The target is a putative ABC transport system ATP-binding protein/lipoprotein-releasing system ATP-binding protein.

Here is its sequence: MTSAILMSAVTHQFGKRSTPLFEGLDLDVATHESVAVMGESGSGKSTLLSLVLGLFAPTHGQVSVLGTDWAELSSRQRAAHRSAHLGVVFQFGELIDDLTPLENVLLPSVWAGTDPTDARTRGEELLERLQVRTGAQSTAVVSGGERQRIAVARALINSPQLVVADEPTGSLDERNAEVMSDLLFDLPASQGCALLVVTHSRAVAERADRVLTLSTAATEGER

And here is our starting minibinder: MNNLGALLLAYQLMSIINDPEEKKELKDAYEILAASLPDDDEEDEEEVEEAKKEVKKVLKKEIRR

Here is the predicted structure of the unmutated complex.
């Protein structure tokens, strides 16, 4: 079995008396596969991403990423597993404006403990391939298109086997949303990774190999 | 910064920060951010915004070392 993500019978509940967010969710994302997760606000998209990222344990069930069950890892081991194998892209890029483009790209390499010289070399190569100017003293002054490319470069710096994107086009105009989608959905072929994209955009979701739809009625759940 | 991004950043920073005071600040922020996730709710509380600020503050200090 070659799963990048395996969720088995996952149920999650915030608060002891709230309705569970998922009821026996199963998800198997293959290596090199792209999957889009759709759903309305409150349907559990961020919670699903949090479980995939190992940020907390599900109430019931099992979540494994790249063959490792998160429940078997300490907090420090989870941070190391994430740094080595996962790349993350967020809605606003979530770049640190005080940093240069390269400094933003290198952040995940700090957590991975990568040799600083090797990390810089790889970061510069990624930015050049993604056509980002490397002379800017601050990320605050780069164009919107360049910010997206920096965010993608950051997700790729540690050569991840899984890239996870949280509403990656939600704050973008139509042109930039198309550019980001092109960048993301090329990754399985060009980088050999799996891709999980959480979105409420049908246009984005249609680019994936598969779509999983979360329902607020199902996930909020009493009948 | 969205709530999930802040949560992830807090987690990763806790794995490398050794200063007990900074680690406690990150842990407190993490718990606040984790509690906020099930809503996807636009009712971000003042407490959540303060937690995000604390995470970013620790990050900037760590980068400058």

Every structure and every effect on binding we discuss is a computed prediction, with no laboratory measurement behind it.

## Mutant 1: Y11M

We begin with Y11M, and the predicted change in binding is essentially none. In the binder's first helix, Y11 lies against target L55, S75, R78, A79 and R82 and hydrogen bonds to the S75 backbone. Methionine keeps only the contact with L55, which suggests that the tyrosine's wider reach adds little. We stay with the starting design.

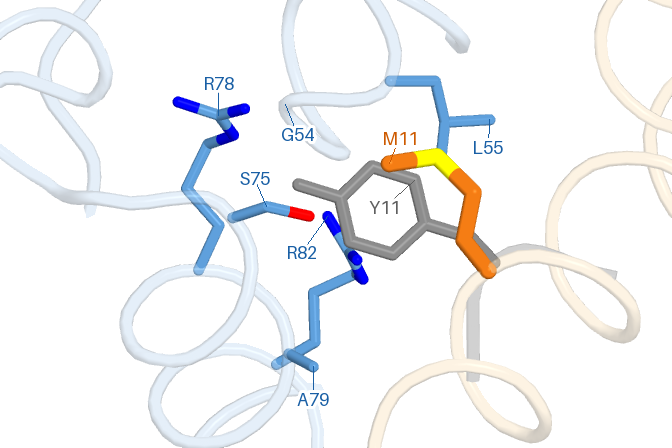
Y11M near target L55, S75, R78, A79 and R82, with the old side chain in gray, the new one in orange and target residues in blue. Only one of the repeated predictions is pictured each time, with dashes for its possible hydrogen bonds; the discussion ignores those that don't recur across predictions.

## Mutant 2: L8A

Predicted affinity for the L8A mutant goes down. This first-helix leucine nestles against target R82, V88 and F90, whereas the alanine cannot be placed with confidence. A methyl group is probably too small to cover that largely hydrophobic patch, so we keep leucine.

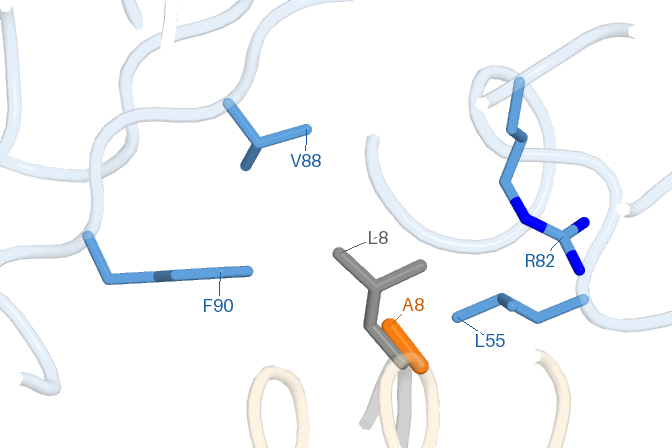
L8A beside target L55, R82, V88 and F90.

## Mutant 3: P38A

Carrying P38A, the binder forms a predicted interaction far stronger than that of the best design so far. Proline and alanine both touch target F14 from this loop position, so the differences lie elsewhere. Binder L7 and A34 now reach target F56, and binder I16 reaches target V110, while binder Y30 loses its hydrogen bond to the target's L55 backbone. Removing proline's backbone constraint may let the helices settle more snugly. We carry P38A forward.

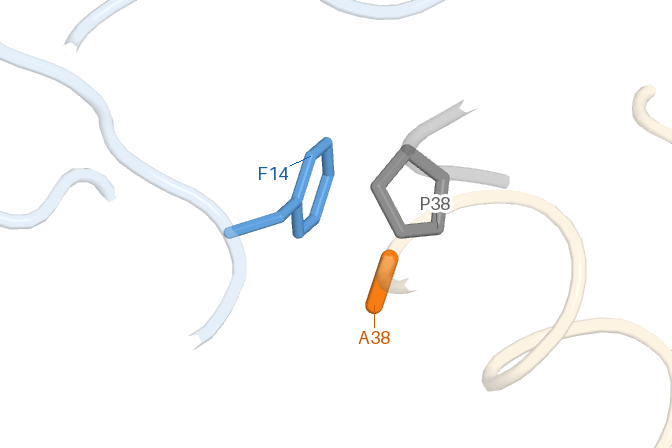
P38A next to target F14, with the old binder laid onto the new pose.

## Mutant 4: N2H

With the best design so far as the baseline, N2H lowers predicted affinity. In the binder's opening loop, N2 touches target E94, bonds to it through the binder backbone, and hydrogen bonds to target D166. Histidine merely rests against E94. Farther away, binder I16 and I63 lose target V110, and I63 also loses target L106. The bulkier ring may disturb how the binder sits, and we keep asparagine.

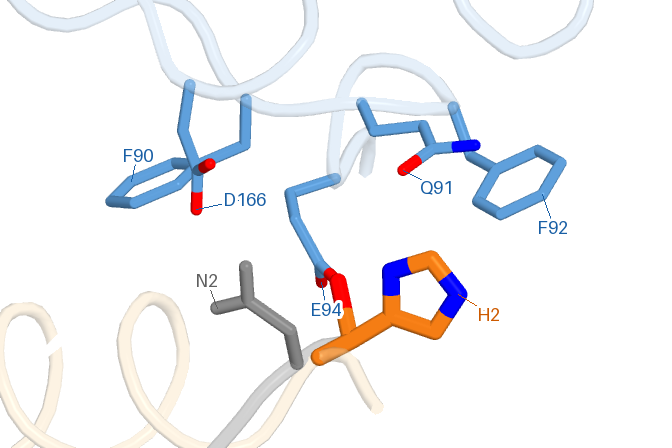
N2H among target F90, Q91, F92, E94 and D166.

## Mutant 5: Q12I

For Q12I, the computed change in binding is a large decrease. From the first helix, the binder's glutamine hydrogen bonds to target R82, S83 and the A79 backbone, and also leans on target W111. Isoleucine gets no reliable placement. Its side chain can neither donate nor accept hydrogen bonds, so loss of that polar network is a likely cause. Q12 stays.

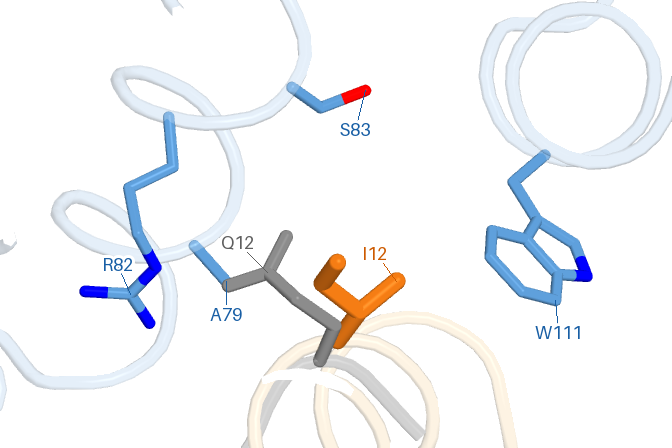
Q12I with target A79, R82, S83 and W111.

## Mutant 6: M1L and K60D

Predicted affinity for the mutant with M1L and K60D drops sharply. At the start of the binder, M1 touches target E94 and bonds to it through its own backbone. In the third helix, K60 touches target I96 and forms a salt bridge with target D98. Where the replacements sit is uncertain. Aspartate could repel D98, but we cannot separate the two edits, and we take neither.

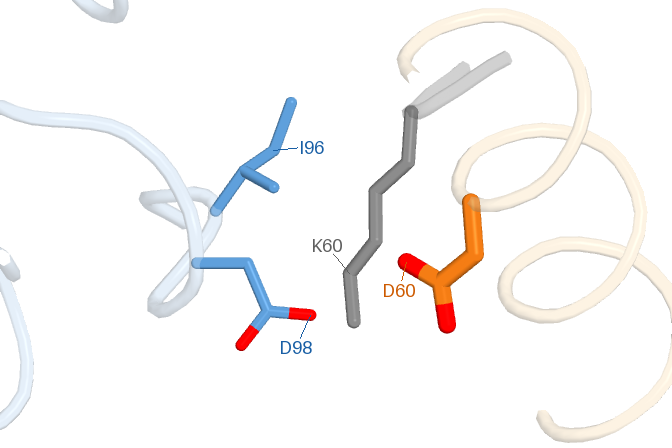
K60D near target I96 and D98.

## Mutant 7: L9A and S15N

With L9A and S15N in its first helix, the binder is predicted to hold the target more tightly than the best design so far does. Alanine keeps leucine's contact with target W111. Position 15 trades a backbone hydrogen bond to target R76 for contact with target A79.

Elsewhere, binder N2, L59 and E62 gain target F90, W111 and V110, respectively, while binder L8 and Y11 lose target F90 and R78. Binder K23 also no longer sits near the like-charged target R76. Better packing around W111 and less repulsion could both help, though neither edit can claim the credit alone. Both go forward alongside P38A.

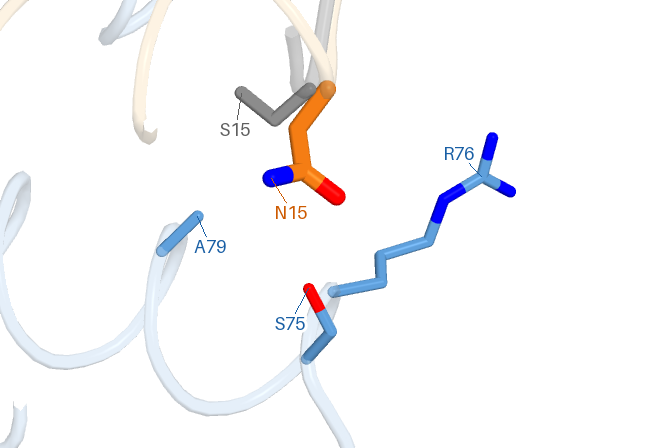
S15N alongside target S75, R76 and A79.

## Mutant 8: G5Q and Q12D

Against this new baseline, G5Q with Q12D lowers modelled affinity. In the first helix, G5 only grazes target F90, while glutamine lies against F90 and target E94 and bonds to the E94 backbone. Aspartate at binder position 12 forms a salt bridge with target R82 and a hydrogen bond to target W111, but gives up the bonds to target A79 and S83. That loss may outweigh the gains, and we leave both edits behind.

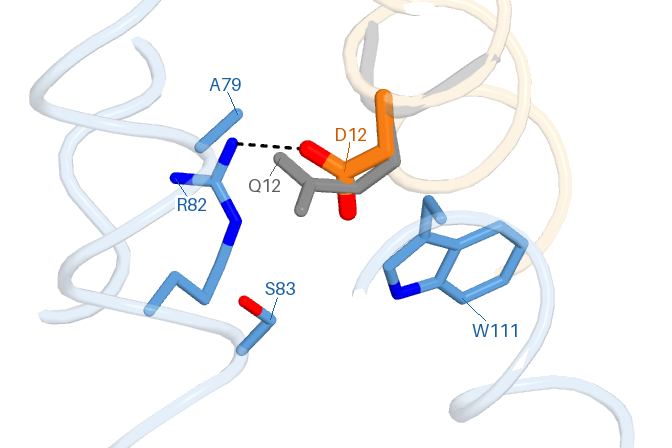
Q12D amid target A79, R82, S83 and W111.

## Mutant 9: Q12D and I63V

Pair Q12D with I63V, and the predicted change in binding is a steep decrease. The aspartate makes the same exchange we just saw. In the third helix, valine touches the same target residues as isoleucine: L99, E103, L106, L107 and V110. The smaller side chain might fill that patch less well, but the contacts don't explain the size of the drop. Neither edit is kept.

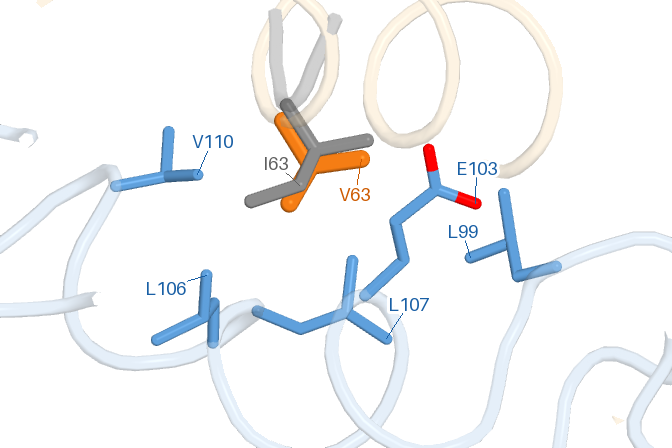
I63V against target L99, E103, L106, L107 and V110.

## Mutant 10: Y11D

Predicted affinity for the Y11D mutant stays about the same. The binder gives up tyrosine's contacts with target S75 and A79, keeps target L55, and gains a salt bridge with target R82. That bridge may compensate, but methionine managed without one, so the simpler reading is that this position is tolerant. We continue with tyrosine.

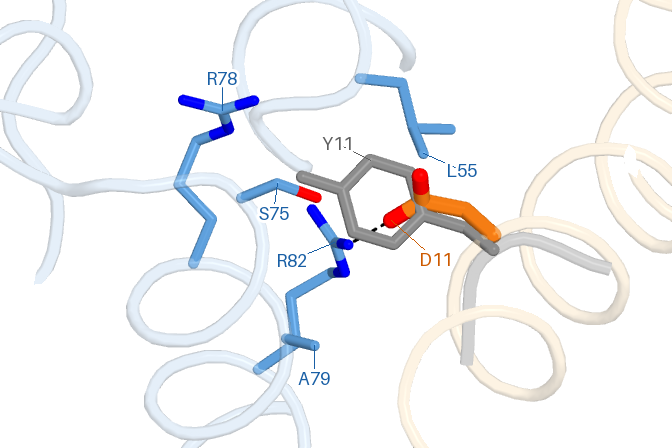
Y11D with target L55, S75, R78, A79 and R82.

## Mutant 11: N2S and I16T

Carrying N2S and I16T, the binder forms a modelled interaction that roughly matches that of the best design so far. Serine loses target F90 but keeps the backbone bond to target E94 and adds a side-chain bond to it. In the first helix, threonine retains target W111 and lets go of target V110. Binder L8 also regains F90. These exchanges may cancel out, and we adopt neither edit.

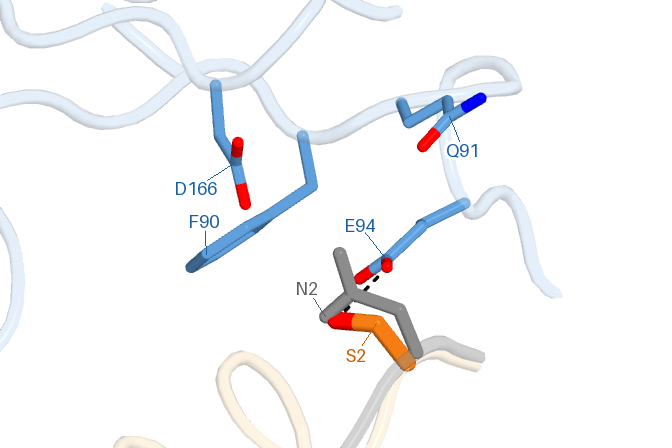
N2S near target F90, Q91, E94 and D166.

## Mutant 12: Q12D

Relative to the best design so far, Q12D alone lowers predicted affinity. Again the aspartate pairs with target R82 and bonds to target W111, at the expense of target A79 and S83. Its binder neighbours adjust: Y11 loses A79 and its bond to the target's S75 backbone, while N15 gains bonds to target S75 and R76.

With the edit isolated, we can infer that a salt bridge does not replace glutamine's longer, neutral side chain, which both donates and accepts hydrogen bonds. Glutamine stays.

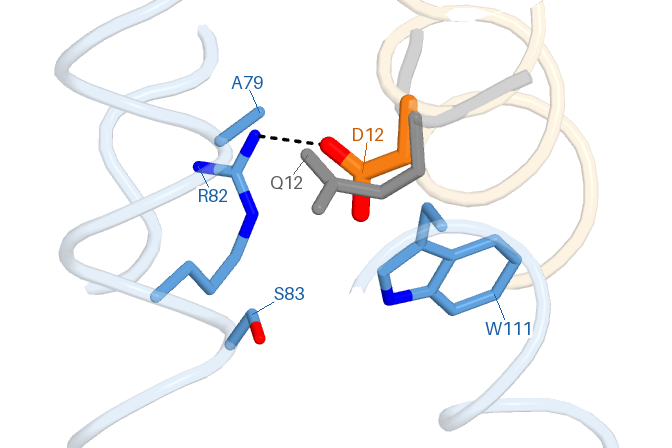
Q12D surrounded by target A79, R82, S83 and W111.

## Mutant 13: L59V

For L59V, the expected change in binding is a decrease. From the third helix, leucine spans target L107 and W111. Valine keeps L107 but touches target I96 in place of W111, and binder E62 and I63 both lose target V110. The shorter, beta-branched side chain may seat this helix less well, so we retain leucine.

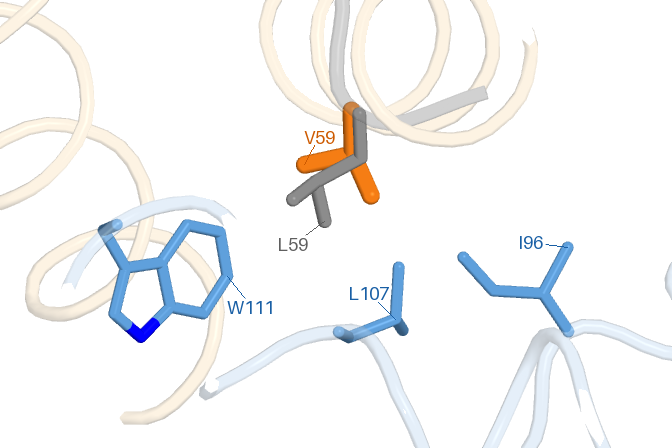
L59V beside target I96, L107 and W111.

## Mutant 14: D39F and I63V

Computed affinity for the mutant with D39F and I63V holds about level. In a binder loop, D39 only brushes target F14, K16 and R17, while phenylalanine rests on target G15. Valine again preserves the contacts of binder I63. It seems tolerable here, although adding it to Q12D deepened that predicted loss, so its effect may depend on its partner edit. We keep neither change.

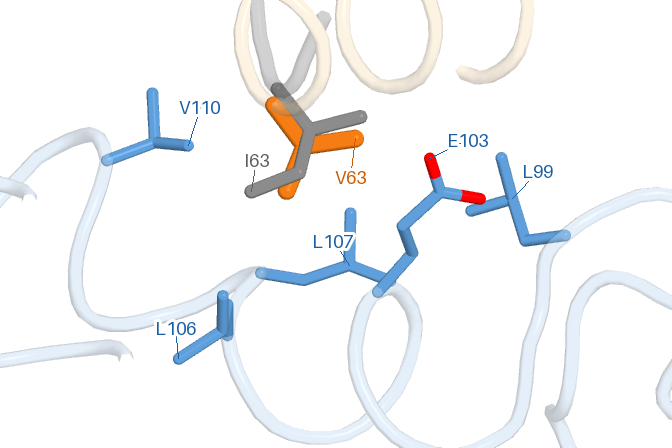
I63V among target L99, E103, L106, L107 and V110.

## Mutant 15: G5Q and L59E

With G5Q and L59E, the binder's predicted interaction is far weaker than that of the best design so far. The binder shifts on the target, and neither new residue holds a consistent contact. Binder N2, A9 and Q12 also lose their packing against target F90, W111 and R82, respectively. Placing a charge where leucine met the hydrophobic target residues L107 and W111 is a plausible cause, though L59E is not tested alone. Both edits are dropped.

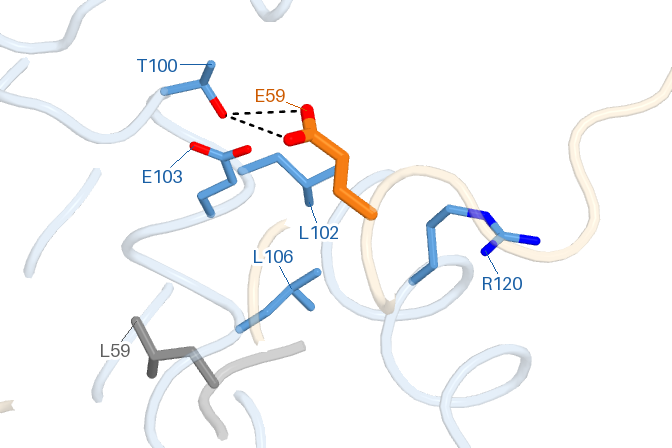
L59E with target T100, L102, E103, L106 and R120, the old binder laid onto the new pose.

## Mutant 16: G5Q and K60I

Compared with the best design so far, G5Q with K60I keeps predicted affinity near baseline. Glutamine reaches target F90 and bonds to the target's E94 backbone, where glycine offered almost nothing. Isoleucine keeps target L99 but loses target I96 and the salt bridge to target D98. Either that bridge is dispensable or the glutamine makes up for it. Neither edit goes forward.

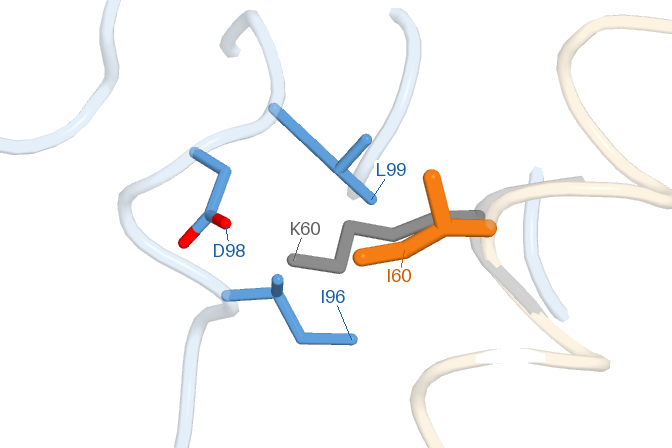
K60I next to target I96, D98 and L99.

## Mutant 17: L7Y and R64V

For L7Y with R64V, the modelled change in binding is a decrease. In the first helix, L7 touches target L55 and F56. Tyrosine keeps L55 and bonds to its backbone, but loses F56, as does binder A34. In the third helix, valine gives up everything R64 supplied: a salt bridge with target E103, contact with target L99 and a bond to the target's D98 backbone. Either site could be responsible, and we keep both original residues.

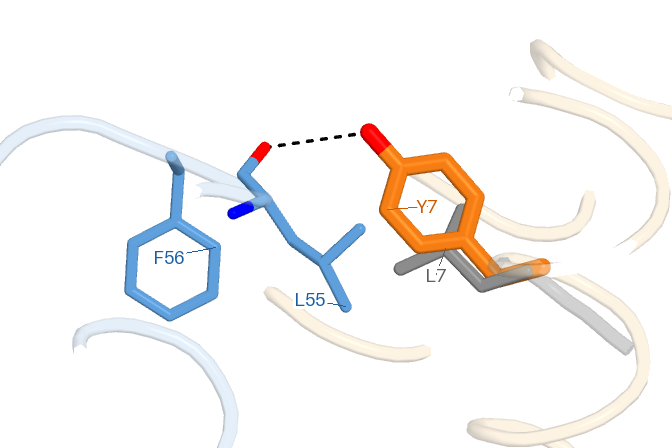
L7Y against target L55 and F56.

## Mutant 18: L4M

Predicted affinity for the L4M mutant is about unchanged. Early in the first helix, methionine preserves leucine's contacts with target L49 and F90 and also reaches target S46. Either hydrophobic side chain appears to serve, so leucine remains.

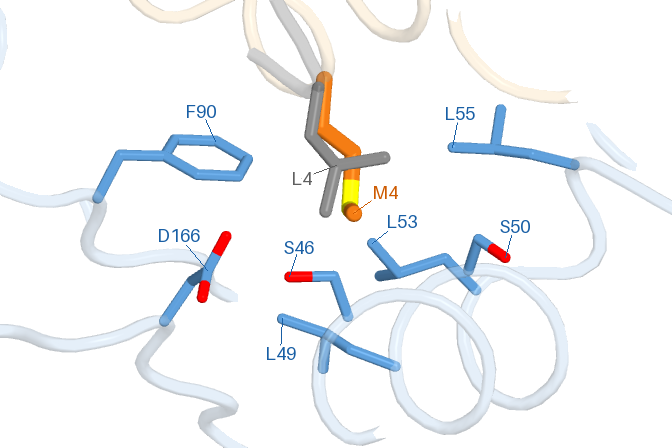
L4M near target S46, L49, S50 and F90.

## The best design

The best design overall is mutant 7, which carries L9A, S15N and P38A. It is predicted to bind far better than the starting design, and its interface is modelled with confidence.

Here is its sequence: MNNLGALLAAYQLMNIINDPEEKKELKDAYEILAASLADDDEEDEEEVEEAKKEVKKVLKKEIRR

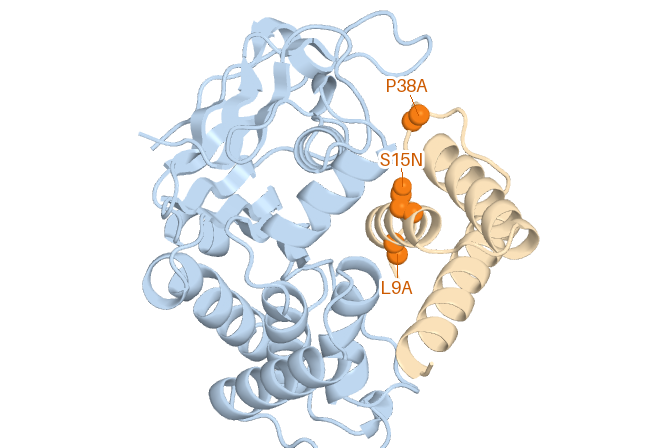
The whole final complex, with the target in pale blue, the binder in pale orange and the side chains changed by L9A, S15N and P38A as orange spheres.

## What this target wants

So what do the predictions favor? On the binder's first helix, they favor glutamine at 12, bonding to target A79, R82 and S83, and a leucine-sized side chain at 8, against target R82 and V88. Around these, hydrophobic residues at 4 and 7 cover target L49, F90, L55 and F56. Alanine at 9 and asparagine at 15 are favored as a pair, and position 11 accepts quite different side chains. In the loop at 38, alanine is strongly preferred to proline.

On the third helix, the predictions favor leucine at 59, reaching target L107 and W111, with isoleucine at 63 on the neighbouring hydrophobic patch. Positive side chains at 60 and 64 complement target D98 and E103, although that evidence comes only from paired edits, and the charge at 60 may be replaceable.

For predicted affinity, avoid shrinking binder L8 or L59, replacing Q12 with isoleucine or aspartate, or putting histidine at 2. Be wary, too, of acidic side chains at binder positions 59 and 60, where they would face hydrophobic surface or another negative charge.